User: What surface of the target does this minibinder cover? The target is a DNA-binding MarR family transcriptional regulator from Labedella.

Target sequence: MSDMGVERKPDRSAPSDVASVRERYAAQLPPDFPEPSPIPMLIRDIYQLSQRFERRLGATLAVNTTDLAAMEHLMENGPMTPSELATRLEMSTAATTHVIDRLVAVGHVQRQPHPVDRRKIVVIPAPASVARAFTELAPMIAGVGAAADVYDPEEQAVIAGFLRSVVELYEGLVDERPTSGS

Starting binder: GGELLRIIDNGIATLRRLRGEKHLPTFFFDVLFTMYHVFGKIHESGLINADDQVNQFLVALADYKKGEISKDQLVDKAIELLKQLKAMVEAASS

Expert: The binder's second and third helices lie across a patch of target helices, an adjoining loop and a strand. The structures and outcomes discussed here all come from computation, and none is measured.

User: Binder F33, in helix 2, rests against target F134. Should I worry that F33V might wreck binding?

Expert: No, predicted binding stays about the same. Valine still meets F134 and also touches target I141, so a smaller hydrophobic group seems adequate here. The starting design remains the parent, the best design so far, on which each variant is built.

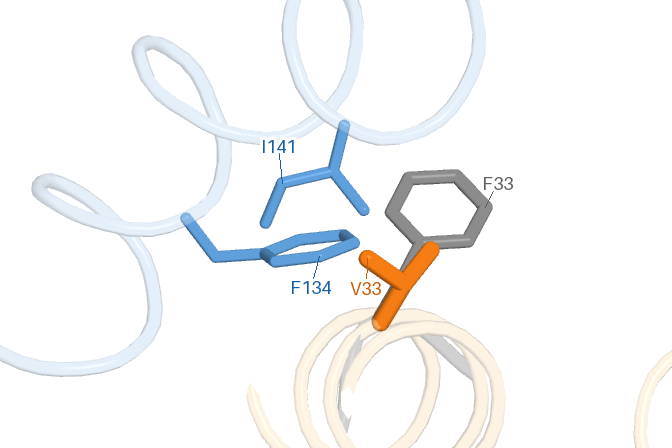
F33V near target F134 and I141, with the old binder laid onto the new pose; the old side chain is gray, the new one orange and target residues blue. Throughout, dashed lines are the polar contacts of just the one model drawn; the text counts only contacts that most of the models share.

User: Binder F28 grazes target E76, and F33 sits on target F134. Is F28W/F33R beneficial, detrimental or neutral?

Expert: Neutral in the prediction, so neither edit is kept. W28 finds no lasting contact, and R33 only brushes target F134 and A138. Binder F29 gains contact with A138, and binder K65 with E76, which may compensate.

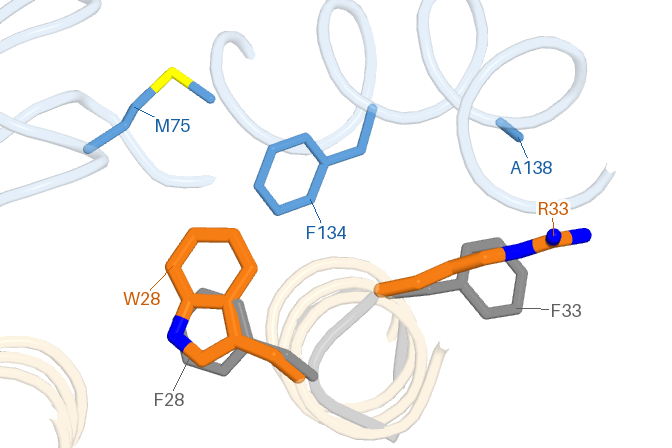
F28W/F33R with target M75, F134 and A138, the old binder overlaid on the new pose.

User: Binder Y36 hydrogen-bonds to the backbone of target M75 and lies against V130 and F134. Is binding preserved, improved or reduced after Y36Q?

Expert: It is predicted to be reduced, and Y36 stays. The variant has no reliable pose to inspect. Glutamine can form hydrogen bonds, but probably cannot replace a ring that covers hydrophobic surface while holding a hydroxyl in place.

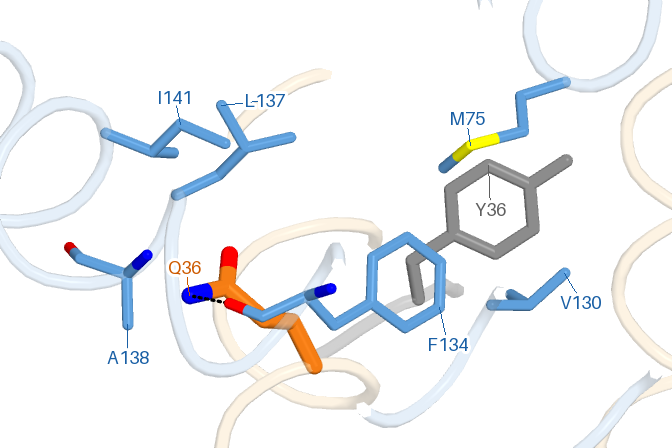
Y36Q with target M75, V130, F134, L137, A138 and I141.

User: In helix 3, binder L58 nestles against target G78, P79 and P125. Could L58H hurt?

Expert: Yes, binding is predicted to worsen, so leucine stays. The binder cannot be placed with confidence. A polar ring is plausibly a poor substitute for an aliphatic side chain between these prolines.

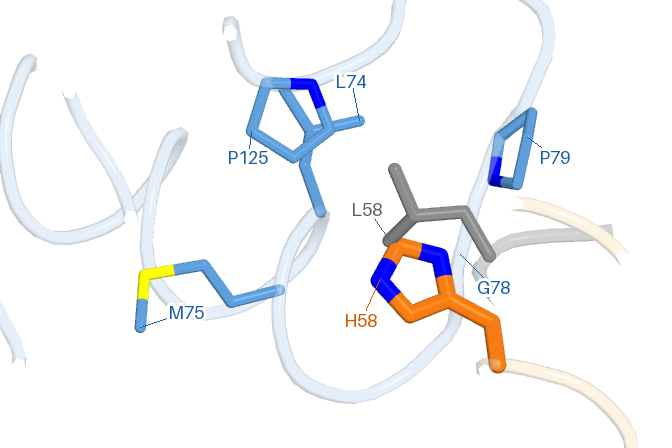
L58H with target L74, M75, G78, P79 and P125.

User: Binder N55 just reaches target I124. Which label fits N55R: beneficial, detrimental or neutral?

Expert: Beneficial, with a large predicted gain, and this becomes the parent. Arginine lies along target I124 and P127, although binder F29 loses contact with target I141. No salt bridge appears, so the likely benefit is a longer side chain covering nonpolar surface.

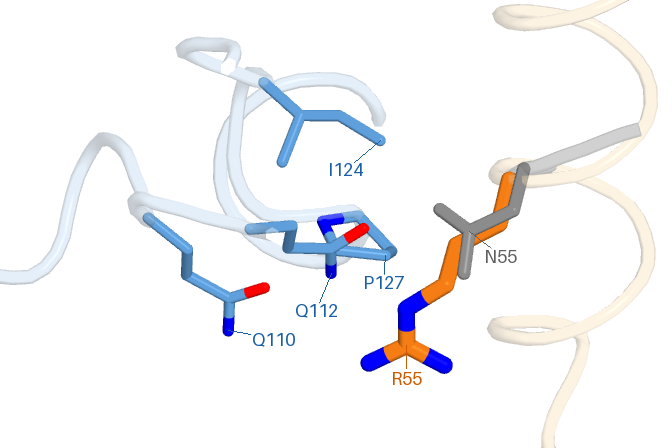
N55R with target Q110, Q112, I124 and P127.

User: In this parent, binder F33 contacts both F134 and I141 of the target. Does F33V preserve, improve or reduce binding here?

Expert: It reduces predicted binding and is set aside. Valine keeps the same partners, so the contacts don't explain the drop. An edit that is neutral in one design can be costly in a close relative.

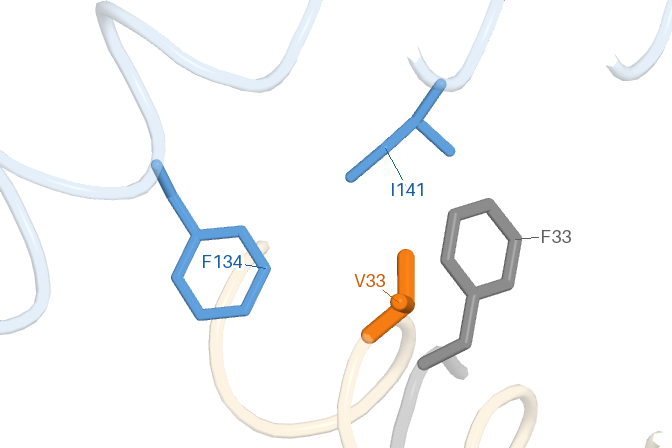
F33V beside target F134 and I141.

User: Binder F28 now leans on target E76. Should I be concerned about F28H?

Expert: No, it is expected to enhance binding, and it joins the parent. Histidine hydrogen-bonds to the backbone of E76. A ring with polar nitrogens may suit this spot better than phenylalanine, whose side chain cannot make that bond.

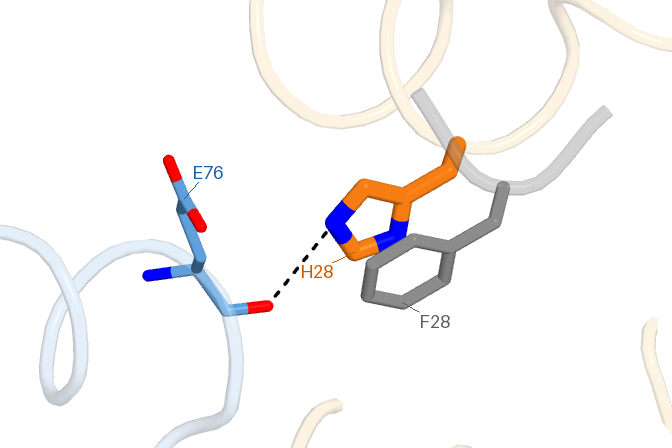
F28H beside target E76.

User: Binder R55 covers target I124 and P127. How would you label the reversal, R55N?

Expert: Detrimental to predicted binding, so R55 stays. Asparagine only skims target Q112 and I124 and no longer reaches P127. That supports the idea that this position needs enough bulk to span I124 and P127.

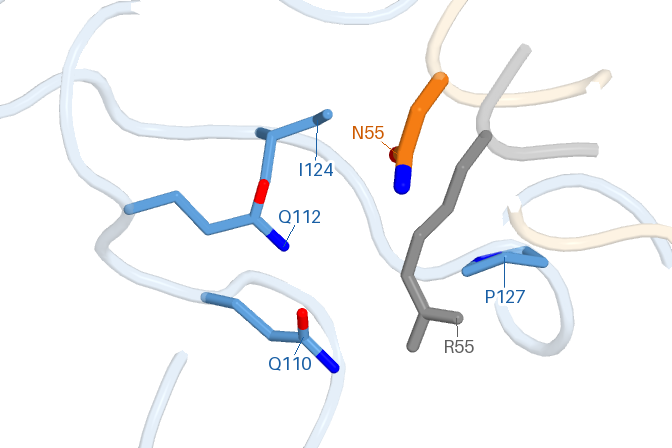
R55N with target Q110, Q112, I124 and P127.

User: Binder K65 touches target N77 and hydrogen-bonds to it. Is binding preserved, improved or reduced following K65R?

Expert: Preserved, by prediction, and the parent keeps lysine. Arginine makes the same interactions with N77 but sits near the positive charge of target R88. Either long hydrogen-bond donor seems to serve.

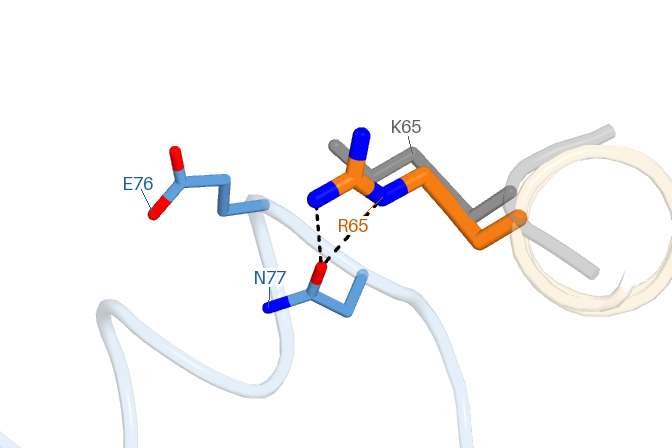
K65R beside target E76 and N77.

User: Binder V59 makes glancing contact with target P79. I'm worried V59F might spoil binding. Should I be?

Expert: No, modelled binding improves, and F59 is carried forward. The ring settles against target P79, P115, V122 and I124. It probably fills a hydrophobic patch that valine is too short to cover.

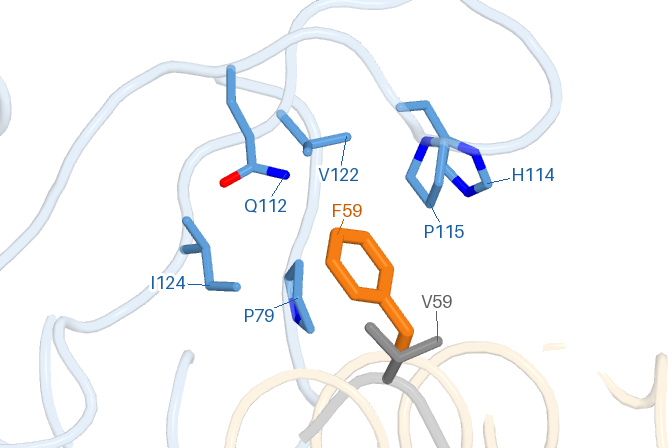
V59F with target P79, Q112, H114, P115, V122 and I124.

User: Binder L32 sits against target E76. Choose a label for L32R: beneficial, detrimental or neutral.

Expert: Neutral, as computed, so L32 remains. Arginine also rests on E76 but forms no salt bridge, and binder L61 loses contact with target G78. Placing opposite charges side by side does not guarantee a gain.

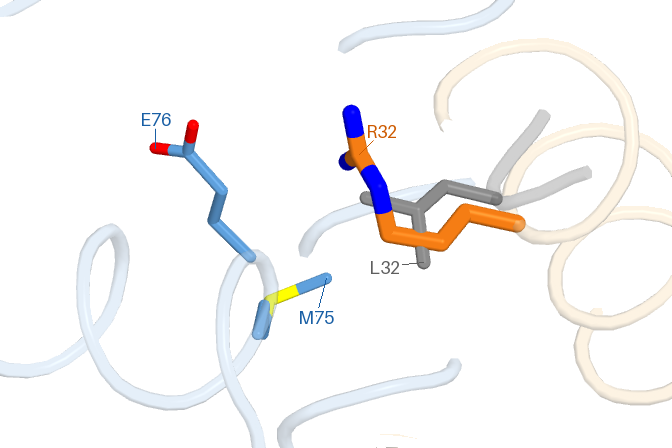
L32R beside target M75 and E76.

User: Binder H23 lies in a loop, with no consistent target contact. Does H23D preserve, improve or reduce binding?

Expert: Predicted binding is preserved, and the parent is unchanged. Aspartate doesn't engage the target either, which may be why it matters little. Binder E44 loses its packing against target T135 without evident cost.

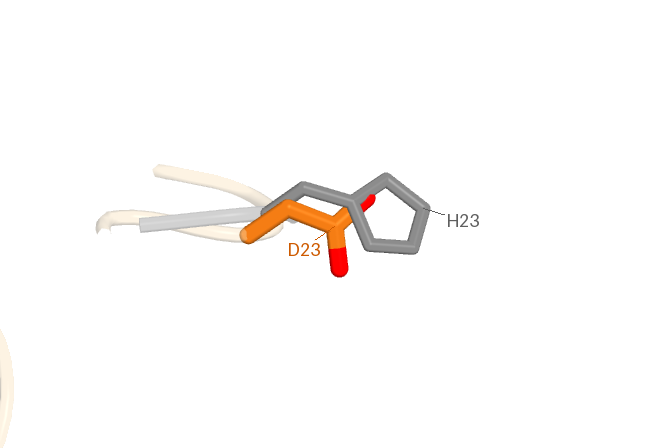
H23D, with no target residue near enough to draw.

User: Binder F59 covers target P79, P115, V122 and I124, while binder L61 meets target N77 and G78. Is F59A/L61M cause for worry?

Expert: Yes, binding is predicted to be far worse, and both edits are dropped. A59 scarcely reaches P79, M61 only brushes target E76 and N77, and binder E44 loses its packing on target T135. Emptying the hydrophobic patch is a plausible cause, but this variant cannot separate the two edits.

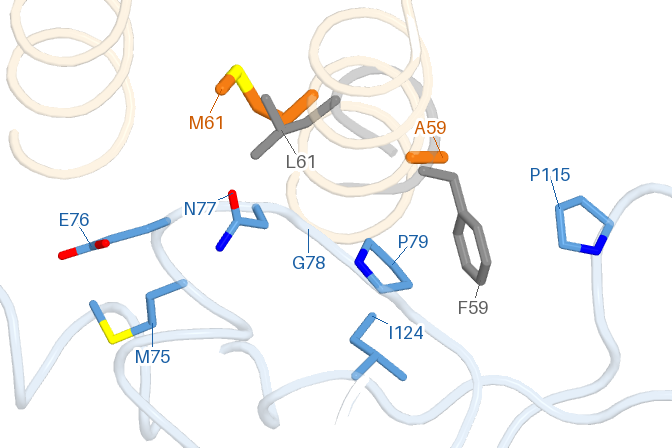
F59A/L61M with target M75, E76, N77, G78, P79, P115 and I124.

User: Binder H23 still lacks a steady partner, and F33 lies on target F134 and I141. Is H23D/F33V beneficial, detrimental or neutral?

Expert: Beneficial in the prediction, and both edits enter the parent. D23 stays free of the target, V33 keeps F134 and I141, and binder E44 loses its packing on target T135. These contacts don't explain the gain. H23D alone is neutral, and F33V alone is neutral or detrimental in earlier parents, so the credit stays with the pair.

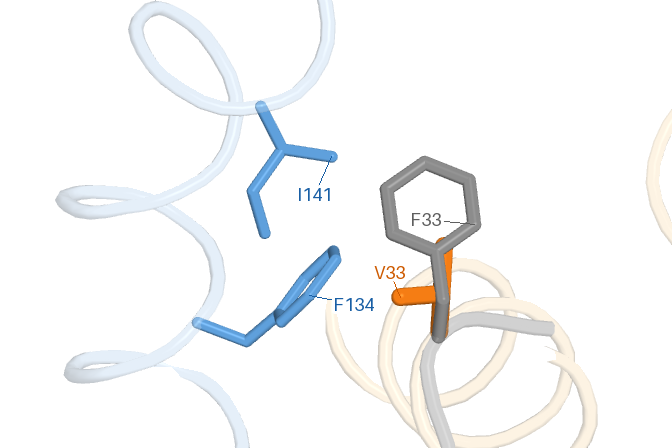
The F33V edit of H23D/F33V, beside target F134 and I141.

User: Binder H28 touches target E76 and bonds to its backbone, and V33 meets target F134 and I141. Is binding preserved, improved or reduced with H28N/V33Y?

Expert: Preserved, according to the prediction, so the parent stands. N28 has no stable target contact, while Y33 retains both partners. Either the hydrogen bond is dispensable in this setting or tyrosine makes up for its loss.

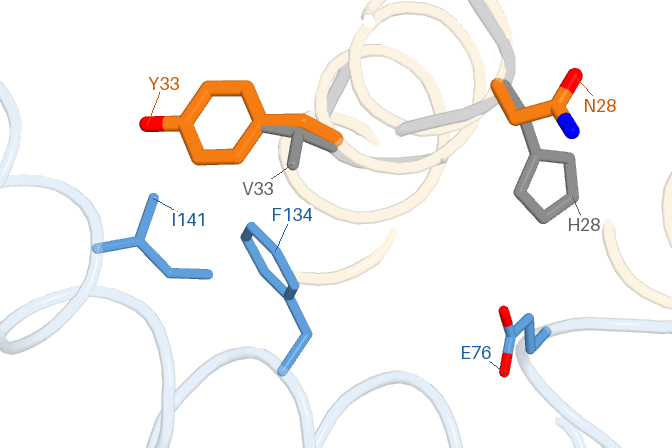
H28N/V33Y with target E76, F134 and I141.

User: Binder R55 still lies along target I124 and P127. Might R55H damage binding?

Expert: No, it seems to leave predicted binding alone, and arginine is retained. Histidine covers the same residues. Since asparagine fares worse, reaching that surface appears to matter more than carrying a full positive charge.

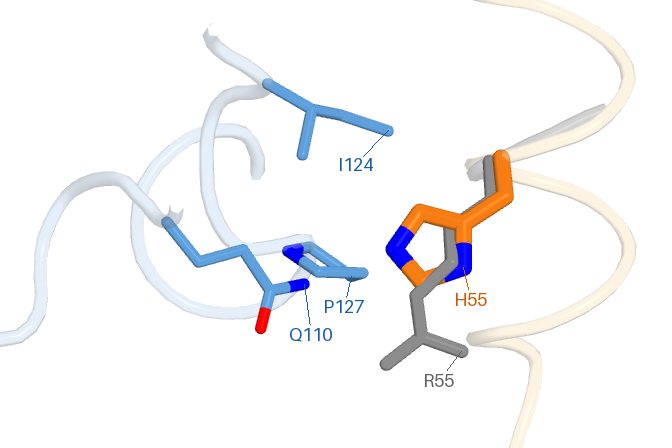
R55H with target Q110, I124 and P127.

User: Binder H43 rests on target A128 and A131. What label does H43I get?

Expert: Neutral for modelled binding, so H43 stays. Isoleucine keeps A131 and trades A128 for target P127. This surface of small side chains apparently accepts either shape.

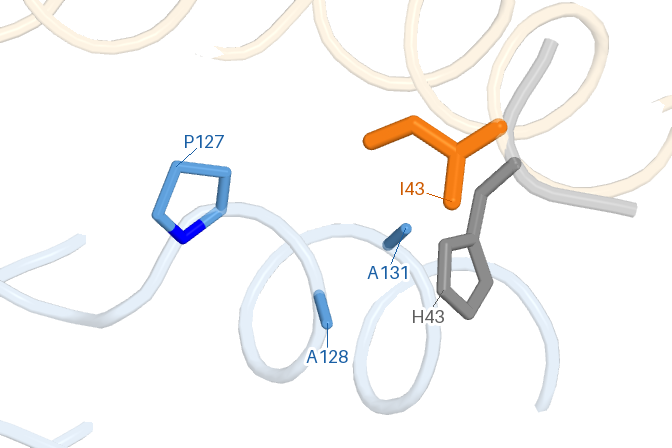
H43I with target P127, A128 and A131.

User: Which design is best overall?

Expert: The one carrying H23D/F28H/F33V/N55R/V59F. It is predicted to bind far better than the start, and its interface is modelled with confidence.

Final binder: GGELLRIIDNGIATLRRLRGEKDLPTFHFDVLVTMYHVFGKIHESGLINADDQVRQFLFALADYKKGEISKDQLVDKAIELLKQLKAMVEAASS

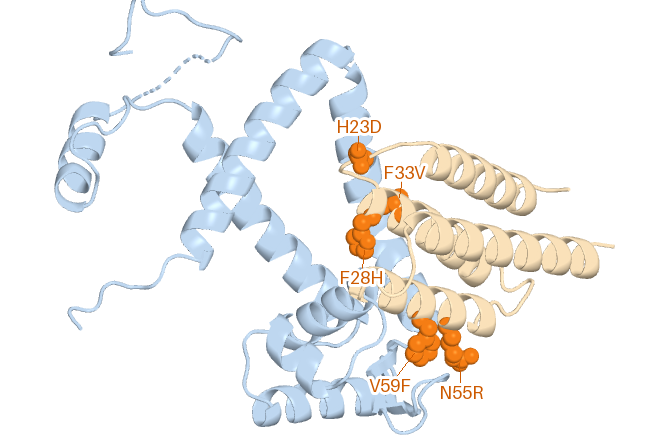
The whole final complex, with the target pale blue, the binder pale orange and side chains that differ from the start as orange spheres.

User: What does this target want from a binder?

Expert: The predictions favor a helix 3 that covers the target's nonpolar loop and strand surface. That means leucine at binder position 58 against target P79 and P125, phenylalanine at 59 reaching P115, V122 and I124, and arginine or histidine at 55 spanning I124 and P127. Nearby, binder L61 lies on target N77 and G78, and lysine or arginine at 65 bonds to N77.

On helix 2, they favor tyrosine at 36, bonded to the backbone of target M75 and resting on V130 and F134. Histidine at 28 is preferred to phenylalanine, though its bond to target E76 may not be essential. Binder positions 32 and 43 tolerate the replacements tried, while the preference at 33 depends on the rest of the design.

The predictions argue against glutamine at binder position 36, histidine at 58, asparagine at 55, and especially alanine at 59 combined with methionine at 61.